Binder substitutions against a Paracoccus DUF306 domain-containing protein

Target sequence: MRLPVPLGLILPLLAACAPTGPAVPGGPEAWRVLSVGEARPPQGTSPVIRFEPGGRVSGTGACNGFFGPGQITPPVRIGPLGATLMACAPAAMEFDALLHAALGRVDGAAPQPGGQLDLTAAGRPVVRLGSAPAP

Starting binder sequence: QPPLKFKIVGTDDNSPESLVEVLKSYGLVDDEIKSEEEKRELYEYLVEKYGTSDKNEIFNLFIEENQ

The two are predicted to dock like this:
């Protein structure tokens, strides 16, 4: 006749508060660009990519900055990008052209040992990323 | 014919809608513009406004106007 009232304490469900949503890089997480295909950044350059909340990407190539839509959670997609047009040494501008083209082809992301991340196109690595040094 | 300060890169898609995607990521265009028809309508408005169909020229003019 009476419904049993649970007399236990209402305990907070601690596991229910664990975020399972985006592993939002707490603020922009910078990734060093280690290579585009077999090409390495020219000496004296430090290209970086940041993946921001809301599906945005920004970064600096060997020469020019860039920004646009992008995410490395499924569906993995980067671009189209807006990029600055500064003149630099030809090797730096050539590296940026390779980087932009490779980013536009990315359809996957594969974590690697040592905190590295491969951006892939049809399962092939096209951009290899390393964790950025702490400032 | 001023020099461009920016260009659109990182796409095999030459569609006019790629300009709108870049503008959305910059925060200057409403994220609620989602359908391809809406994007095309905005692009065509910008073509008329600036008198050019060149995506890079439009991009530079839009950024300069909305700084």
């Amino acid at each position: 006749m009476r419904l049993p009232v649970p007399l236990g304490l209402i305990l907070p469900l601690l596991a229910a508060c664990a975020p399972t949503g985006p592993a939002v890089p707490g603020g922009p997480e910078a990734w060093r660009v280690l290579s585009v295909g077999e090409a390495r950044p020219p000496q004296g350059t430090s290209p970086v990519i940041r993946f921001e909340p809301g599906g945005r990407v920004s970064g600096t190539g060997a020469c020019n900055g860039f920004f646009g839509p992008g995410q490395i959670t499924p569906p993995v997609r980067i671009g189209p990008l807006g990029a600055t047009l500064m003149a630099c040494a030809p090797a730096a501008m050539e590296f940026d052209a390779l980087l932009h083209a490779a980013l536009g082809r990315v359809d996957g992301a594969a974590p690697q040992p040592g905190g590295q991340l491969d951006l892939t196109a049809a399962g092939r690595p096209v951009v290899r990323l390393g964790s950025a040094p702490a400032p | 014919q001023p020099p461009l300060k920016f260009k659109i890169v990182g796409t095999d898609d030459n569609s006019p809608e790629s300009l709108v995607e870049v503008l959305k990521s910059y925060g200057l265009v409403d994220d609620e513009i989602k359908s391809e028809e809406e994007k095309r309508e905005l692009y065509e408005y910008l073509v008329e406004k600036y008198g050019t169909s060149d995506k890079n020229e439009i991009f530079n003019l839009f950024i300069e106007e909305n700084q």

Every structure and outcome below comes from computation, and none has been measured in an assay.

1. The first candidate is I8→A, with the starting design as the baseline. I8 lies in the binder's first strand and only grazes target P80 and L81. Where this substitution is made, predicted affinity slips. The variant cannot be placed reliably on the target. So light a contact hardly explains the loss; isoleucine may instead help hold the strand in shape.

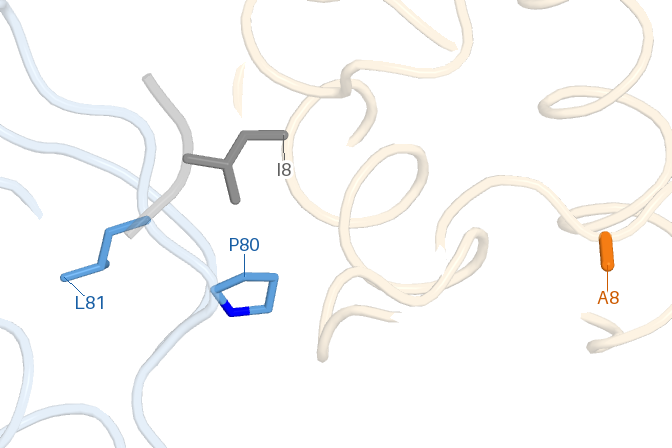
I8→A near target P80 and L81, with the old side chain gray, the new one orange and target residues blue. Dashes in these pictures mark polar contacts in a single prediction; the description keeps to bonds found in a majority of the models.

2. This candidate combines K7→F and S25→L. Binder K7 makes a backbone hydrogen bond with target A83 and rests against L85. S25, in the first helix, shares a backbone hydrogen bond with target R56 and touches G68 and P69. The computed verdict is an impaired binder, with no dependable binding geometry. Leucine could crowd a spot suited to serine, but either substitution may be responsible.

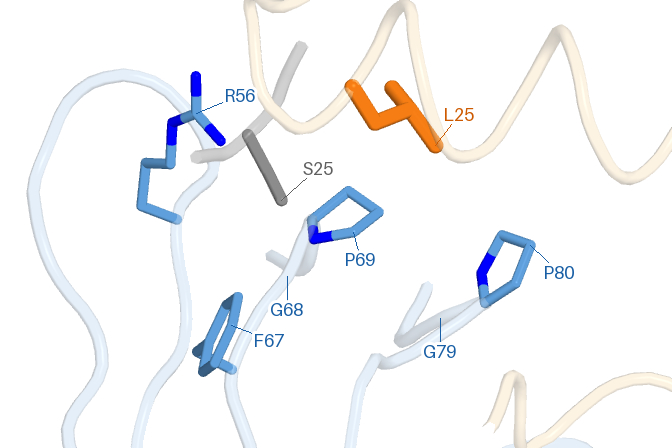
S25→L with target R56, F67, G68 and P69.

3. Next is K5→L, in the loop before the binder's strand, where K5 pairs backbone to backbone with target L85. It appears detrimental to predicted binding, and the variant's placement is uncertain. Leucine could make the same backbone bond, so the contacts do not account for this.

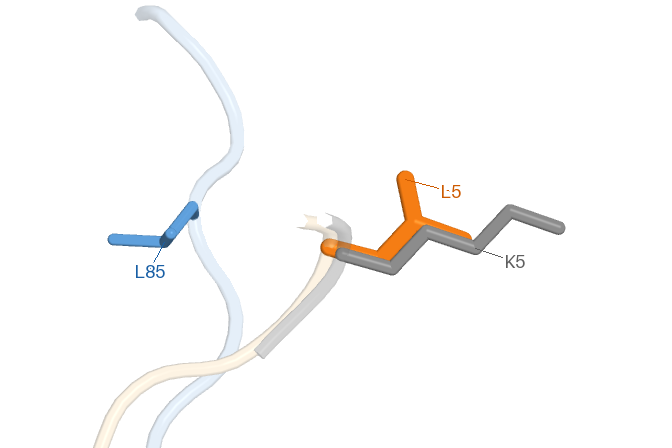
K5→L beside target L85.

4. F59→V alters the binder's third helix, where the phenyl ring lies against target F67 and G82. Swapping in valine leaves a weaker predicted binder, without a trustworthy docked structure. Valine is short and branched close to the backbone, so it may fill the space poorly or unsettle the helix.

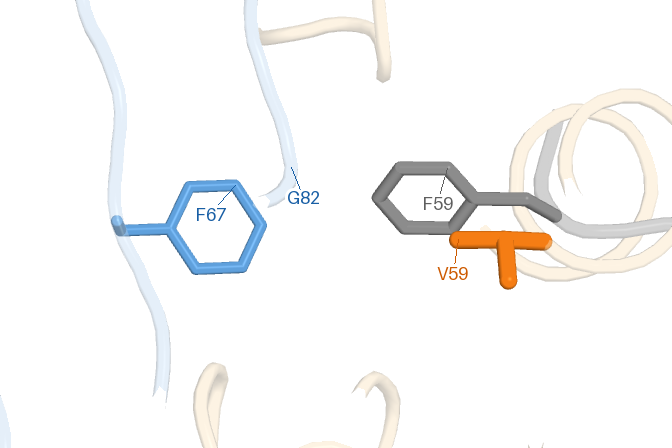
F59→V near target F67 and G82.

5. F6→A removes a ring from the binder's strand that leans on target T84. In silico, this should lower affinity, and no clear binding arrangement emerges. A methyl group covers far less surface than a phenyl ring, which probably costs packing against the target, within the binder, or both.

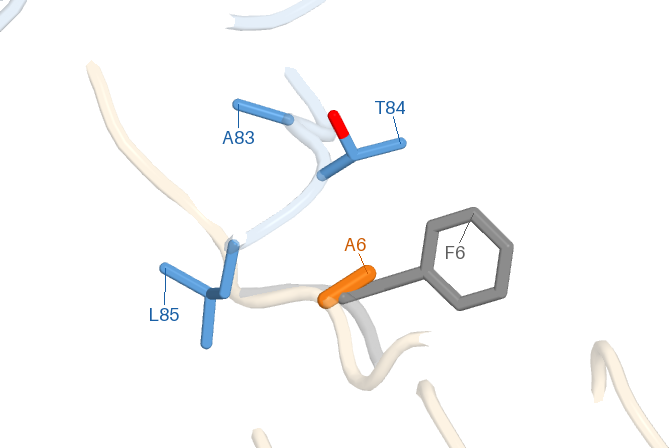
F6→A alongside target A83, T84 and L85.

6. L4→Y and V9→W come together. Binder L4, in a loop, just brushes target L85. V9, in the strand, makes a backbone hydrogen bond with target L81 and nestles among L81, A83 and H100. With both substitutions, modelled affinity slips and the docking becomes unreliable. Tryptophan may be too large for valine's niche, though its effect cannot be separated from the tyrosine's.

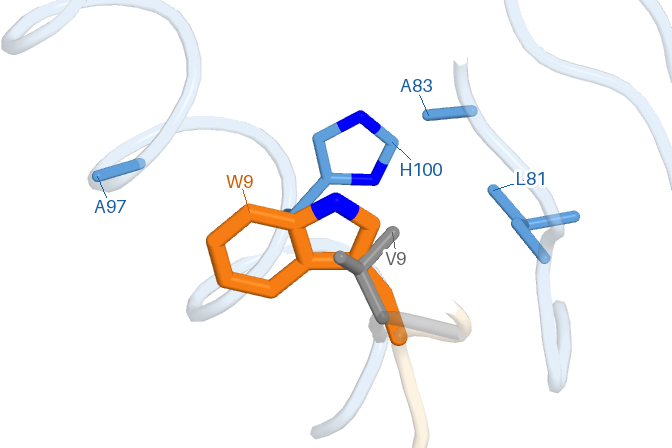
V9→W among target L81, A83, A97 and H100.

7. Y26→A trims a residue in the binder's first helix that touches target F67. The computed verdict is a greatly improved binder, and it becomes the baseline. A26 still meets F67, while binder V9 loses its contact with target A83. Since the gain comes without added contacts, a plausible reading is that the tyrosine ring hinders the helix from seating well.

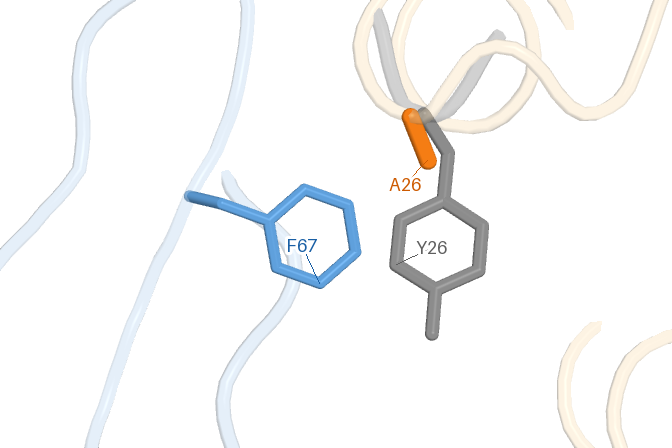
Y26→A next to target F67.

8. A26→L puts a larger aliphatic side chain where alanine meets target F67. This appears inconsequential for predicted binding, so A26 stays. L26 also touches F67, which gains a contact with binder F6 and loses one with V22. The site evidently has room for more than a methyl group, suggesting that tyrosine's drawback is its rigid ring or its hydroxyl.

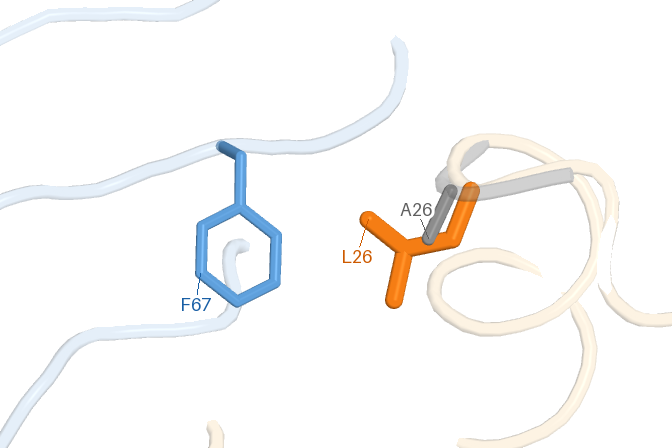
A26→L next to target F67.

9. F59→L returns to the binder ring that covers target F67 and G82. Swapping in leucine leaves a predicted binder about as good as the baseline, which stands. L59 has no persistent target contact, so the ring's contacts seem dispensable here. Leucine is larger and more helix-friendly than valine and may support the fold better, although valine was tested with Y26 still present.

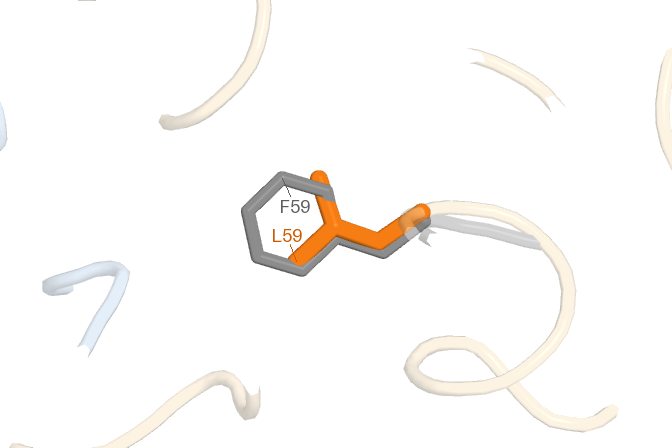
F59→L, with no target residue near enough to show.

10. E21→K reverses a charge in the binder's first helix, at a residue touching target P80. In silico, affinity should be essentially unaltered, and the baseline keeps E21. Lysine touches P80 too. Proline is uncharged, so the contact probably relies on the methylene groups that both side chains offer.

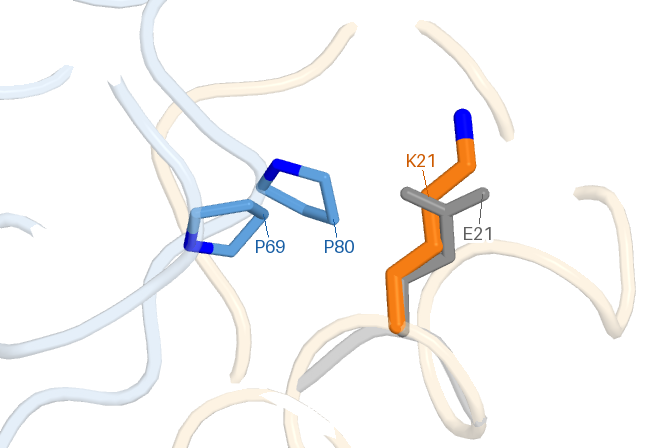
E21→K near target P69 and P80.

11. K7→E reverses the charge of the binder residue that bonds to target A83 and rests against L85. Where this is done, predicted affinity is preserved, and K7 stays. E7 retains both interactions. That makes sense if the position contributes mainly its backbone and the nonpolar stem of its side chain.

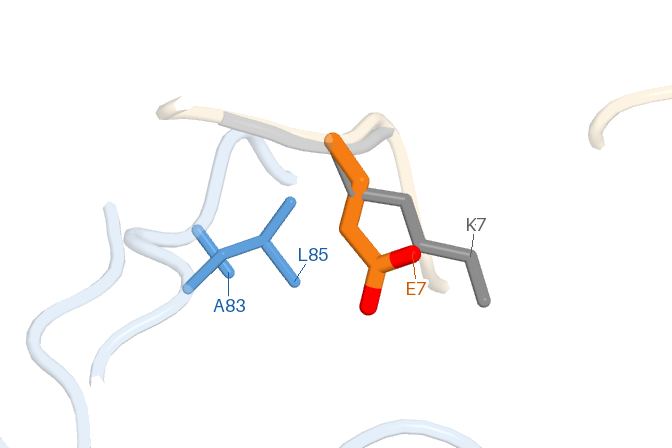
K7→E beside target A83 and L85.

12. This candidate joins K7→R, at the binder's contact with target A83 and L85, to A26→Y, facing target F67. The computed verdict is a badly impaired binder that finds no reliable placement. The restored tyrosine is the likelier cause, since removing it alone helped so much in candidate 7. Arginine is not tested separately.

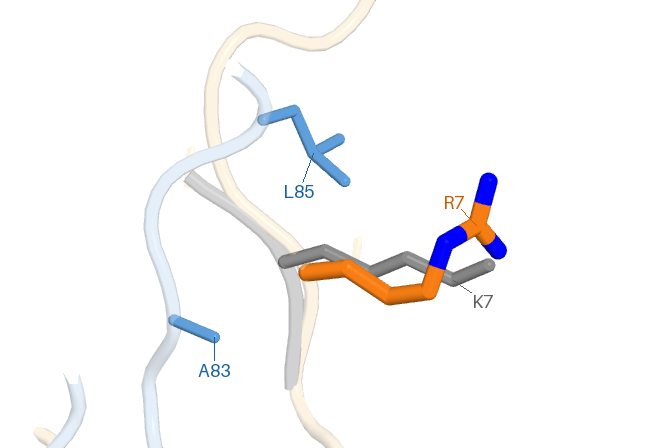
K7→R beside target A83 and L85.

13. S18→L changes a first-helix residue touching target P80, while F59→E changes the ring against target F67 and G82. The pair appears highly detrimental to predicted binding, and the bound geometry is unresolved. Leucine may crowd P80, or glutamate may bring a charge into nonpolar surroundings; this candidate cannot distinguish the two.

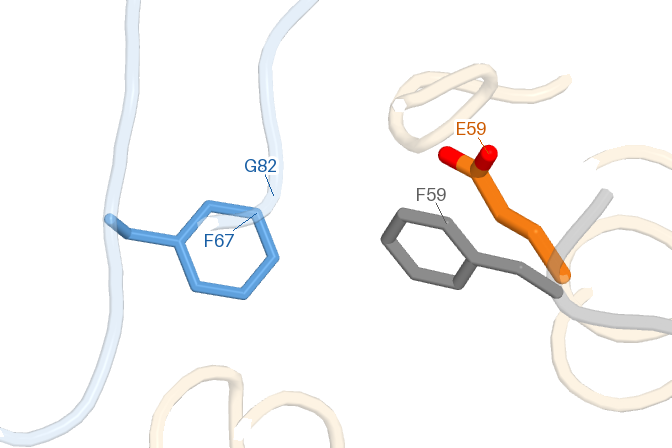
F59→E near target F67 and G82.

14. T11→R lengthens a residue in the loop after the binder's strand, where threonine touches target P80. Swapping in arginine leaves a stronger predicted binder, which becomes the baseline. The binder shifts, and R11 lies along target R77, G79 and G104, hydrogen bonding to the backbones of I78, G104 and V106. Binder D12 also gains a salt bridge with target R77. Arginine's reach and multiple hydrogen bond donors suit backbone carbonyls, and these gains apparently outweigh having two positive charges, R11 and R77, close together.

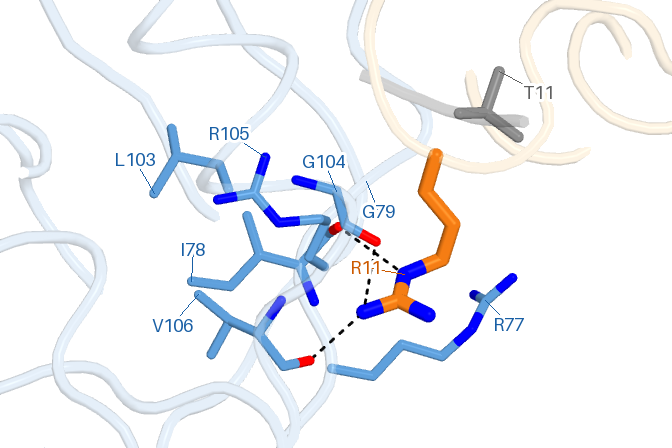
T11→R with target R77, I78, G79, G104 and V106.

15. Q1→G and D13→E affect the binder's N-terminus and a loop, and neither original residue has a lasting target contact. In silico, the pair should raise affinity, and both substitutions enter the baseline. Neither new residue engages the target consistently, so the contacts offer no explanation, and neither can be credited alone.

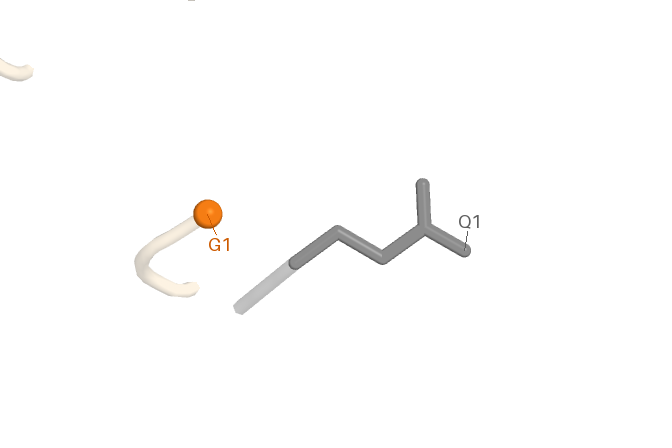
Q1→G, with no target residue close enough to draw.

16. R11→T replaces the binder arginine that bonds to the backbones of target I78, G104 and V106. Where this reversion is made, predicted affinity falls sharply, so R11 stays. T11 keeps only its contact and hydrogen bond with G104, and binder V9 loses a contact with target A83 that the baseline had regained. Threonine is probably too short to bridge these target loops, which supports the reading of candidate 14.

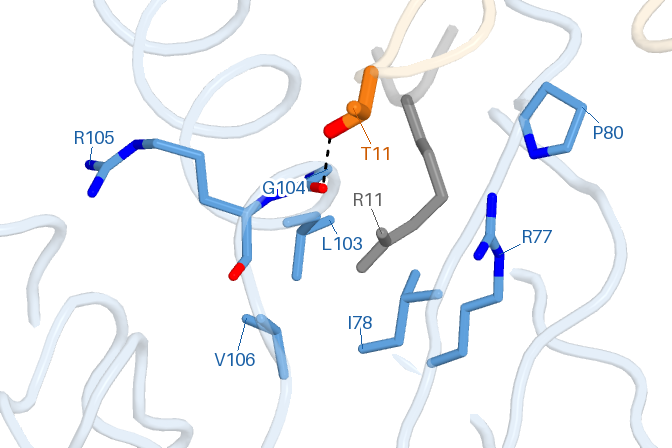
R11→T with target R77, I78, G104 and V106.

17. L42→V, in the binder's second helix, is paired with S53→K, in a loop. Neither original residue holds a contact with the target. The computed verdict is an improved binder, and both substitutions are carried forward. V42 and K53 make no sustained target contact either, and binder A26 loses touch with target F67. An indirect effect on the fold is possible, but the contacts leave the gain unexplained.

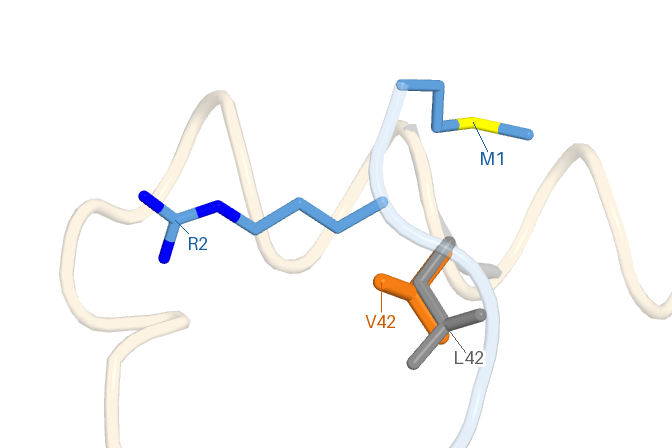
L42→V with target M1 and R2.

Candidate 17 is the best design overall. It carries Q1→G, T11→R, D13→E, Y26→A, L42→V and S53→K, and is predicted to bind far better than the start, with a confidently modelled interface.

Final binder sequence: GPPLKFKIVGRDENSPESLVEVLKSAGLVDDEIKSEEEKREVYEYLVEKYGTKDKNEIFNLFIEENQ

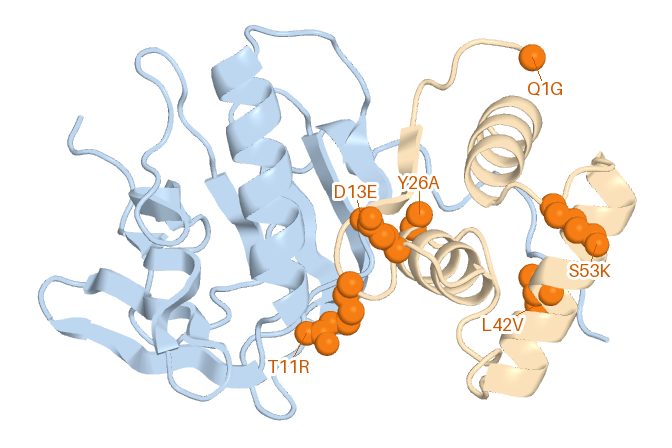
The final complex, with the target pale blue, the binder pale orange and the side chains that differ from the start as orange spheres.

The predictions favor a binder whose residues 5, 7 and 9 pair through their backbones with target L85, A83 and L81. Along that stretch, they favor keeping K5, the ring of F6 against target T84, the bulk of I8, and the compact V9 near target H100. Position 7 takes either lysine or glutamate. The best-supported side-chain interaction comes from binder R11, which reaches the backbones of target I78, G104 and V106, while neighboring D12 pairs with target R77.

The binder's first helix covers target F67, G68, P69 and P80, using S18, E21, V22 and S25. Position 21 accepts either charge. Position 26 does best with alanine or leucine, and in the final model its alanine touches target L13. Position 59 suits a sizeable hydrophobic residue, either phenylalanine or leucine.

The predictions argue against tyrosine at binder position 26, threonine at 11, leucine at 5, alanine at 6 or 8, and valine at 59. Bulkier residues at 4, 9, 18 and 25, phenylalanine or arginine at 7, and glutamate at 59 also deserve caution, though each lost ground only as part of a pair.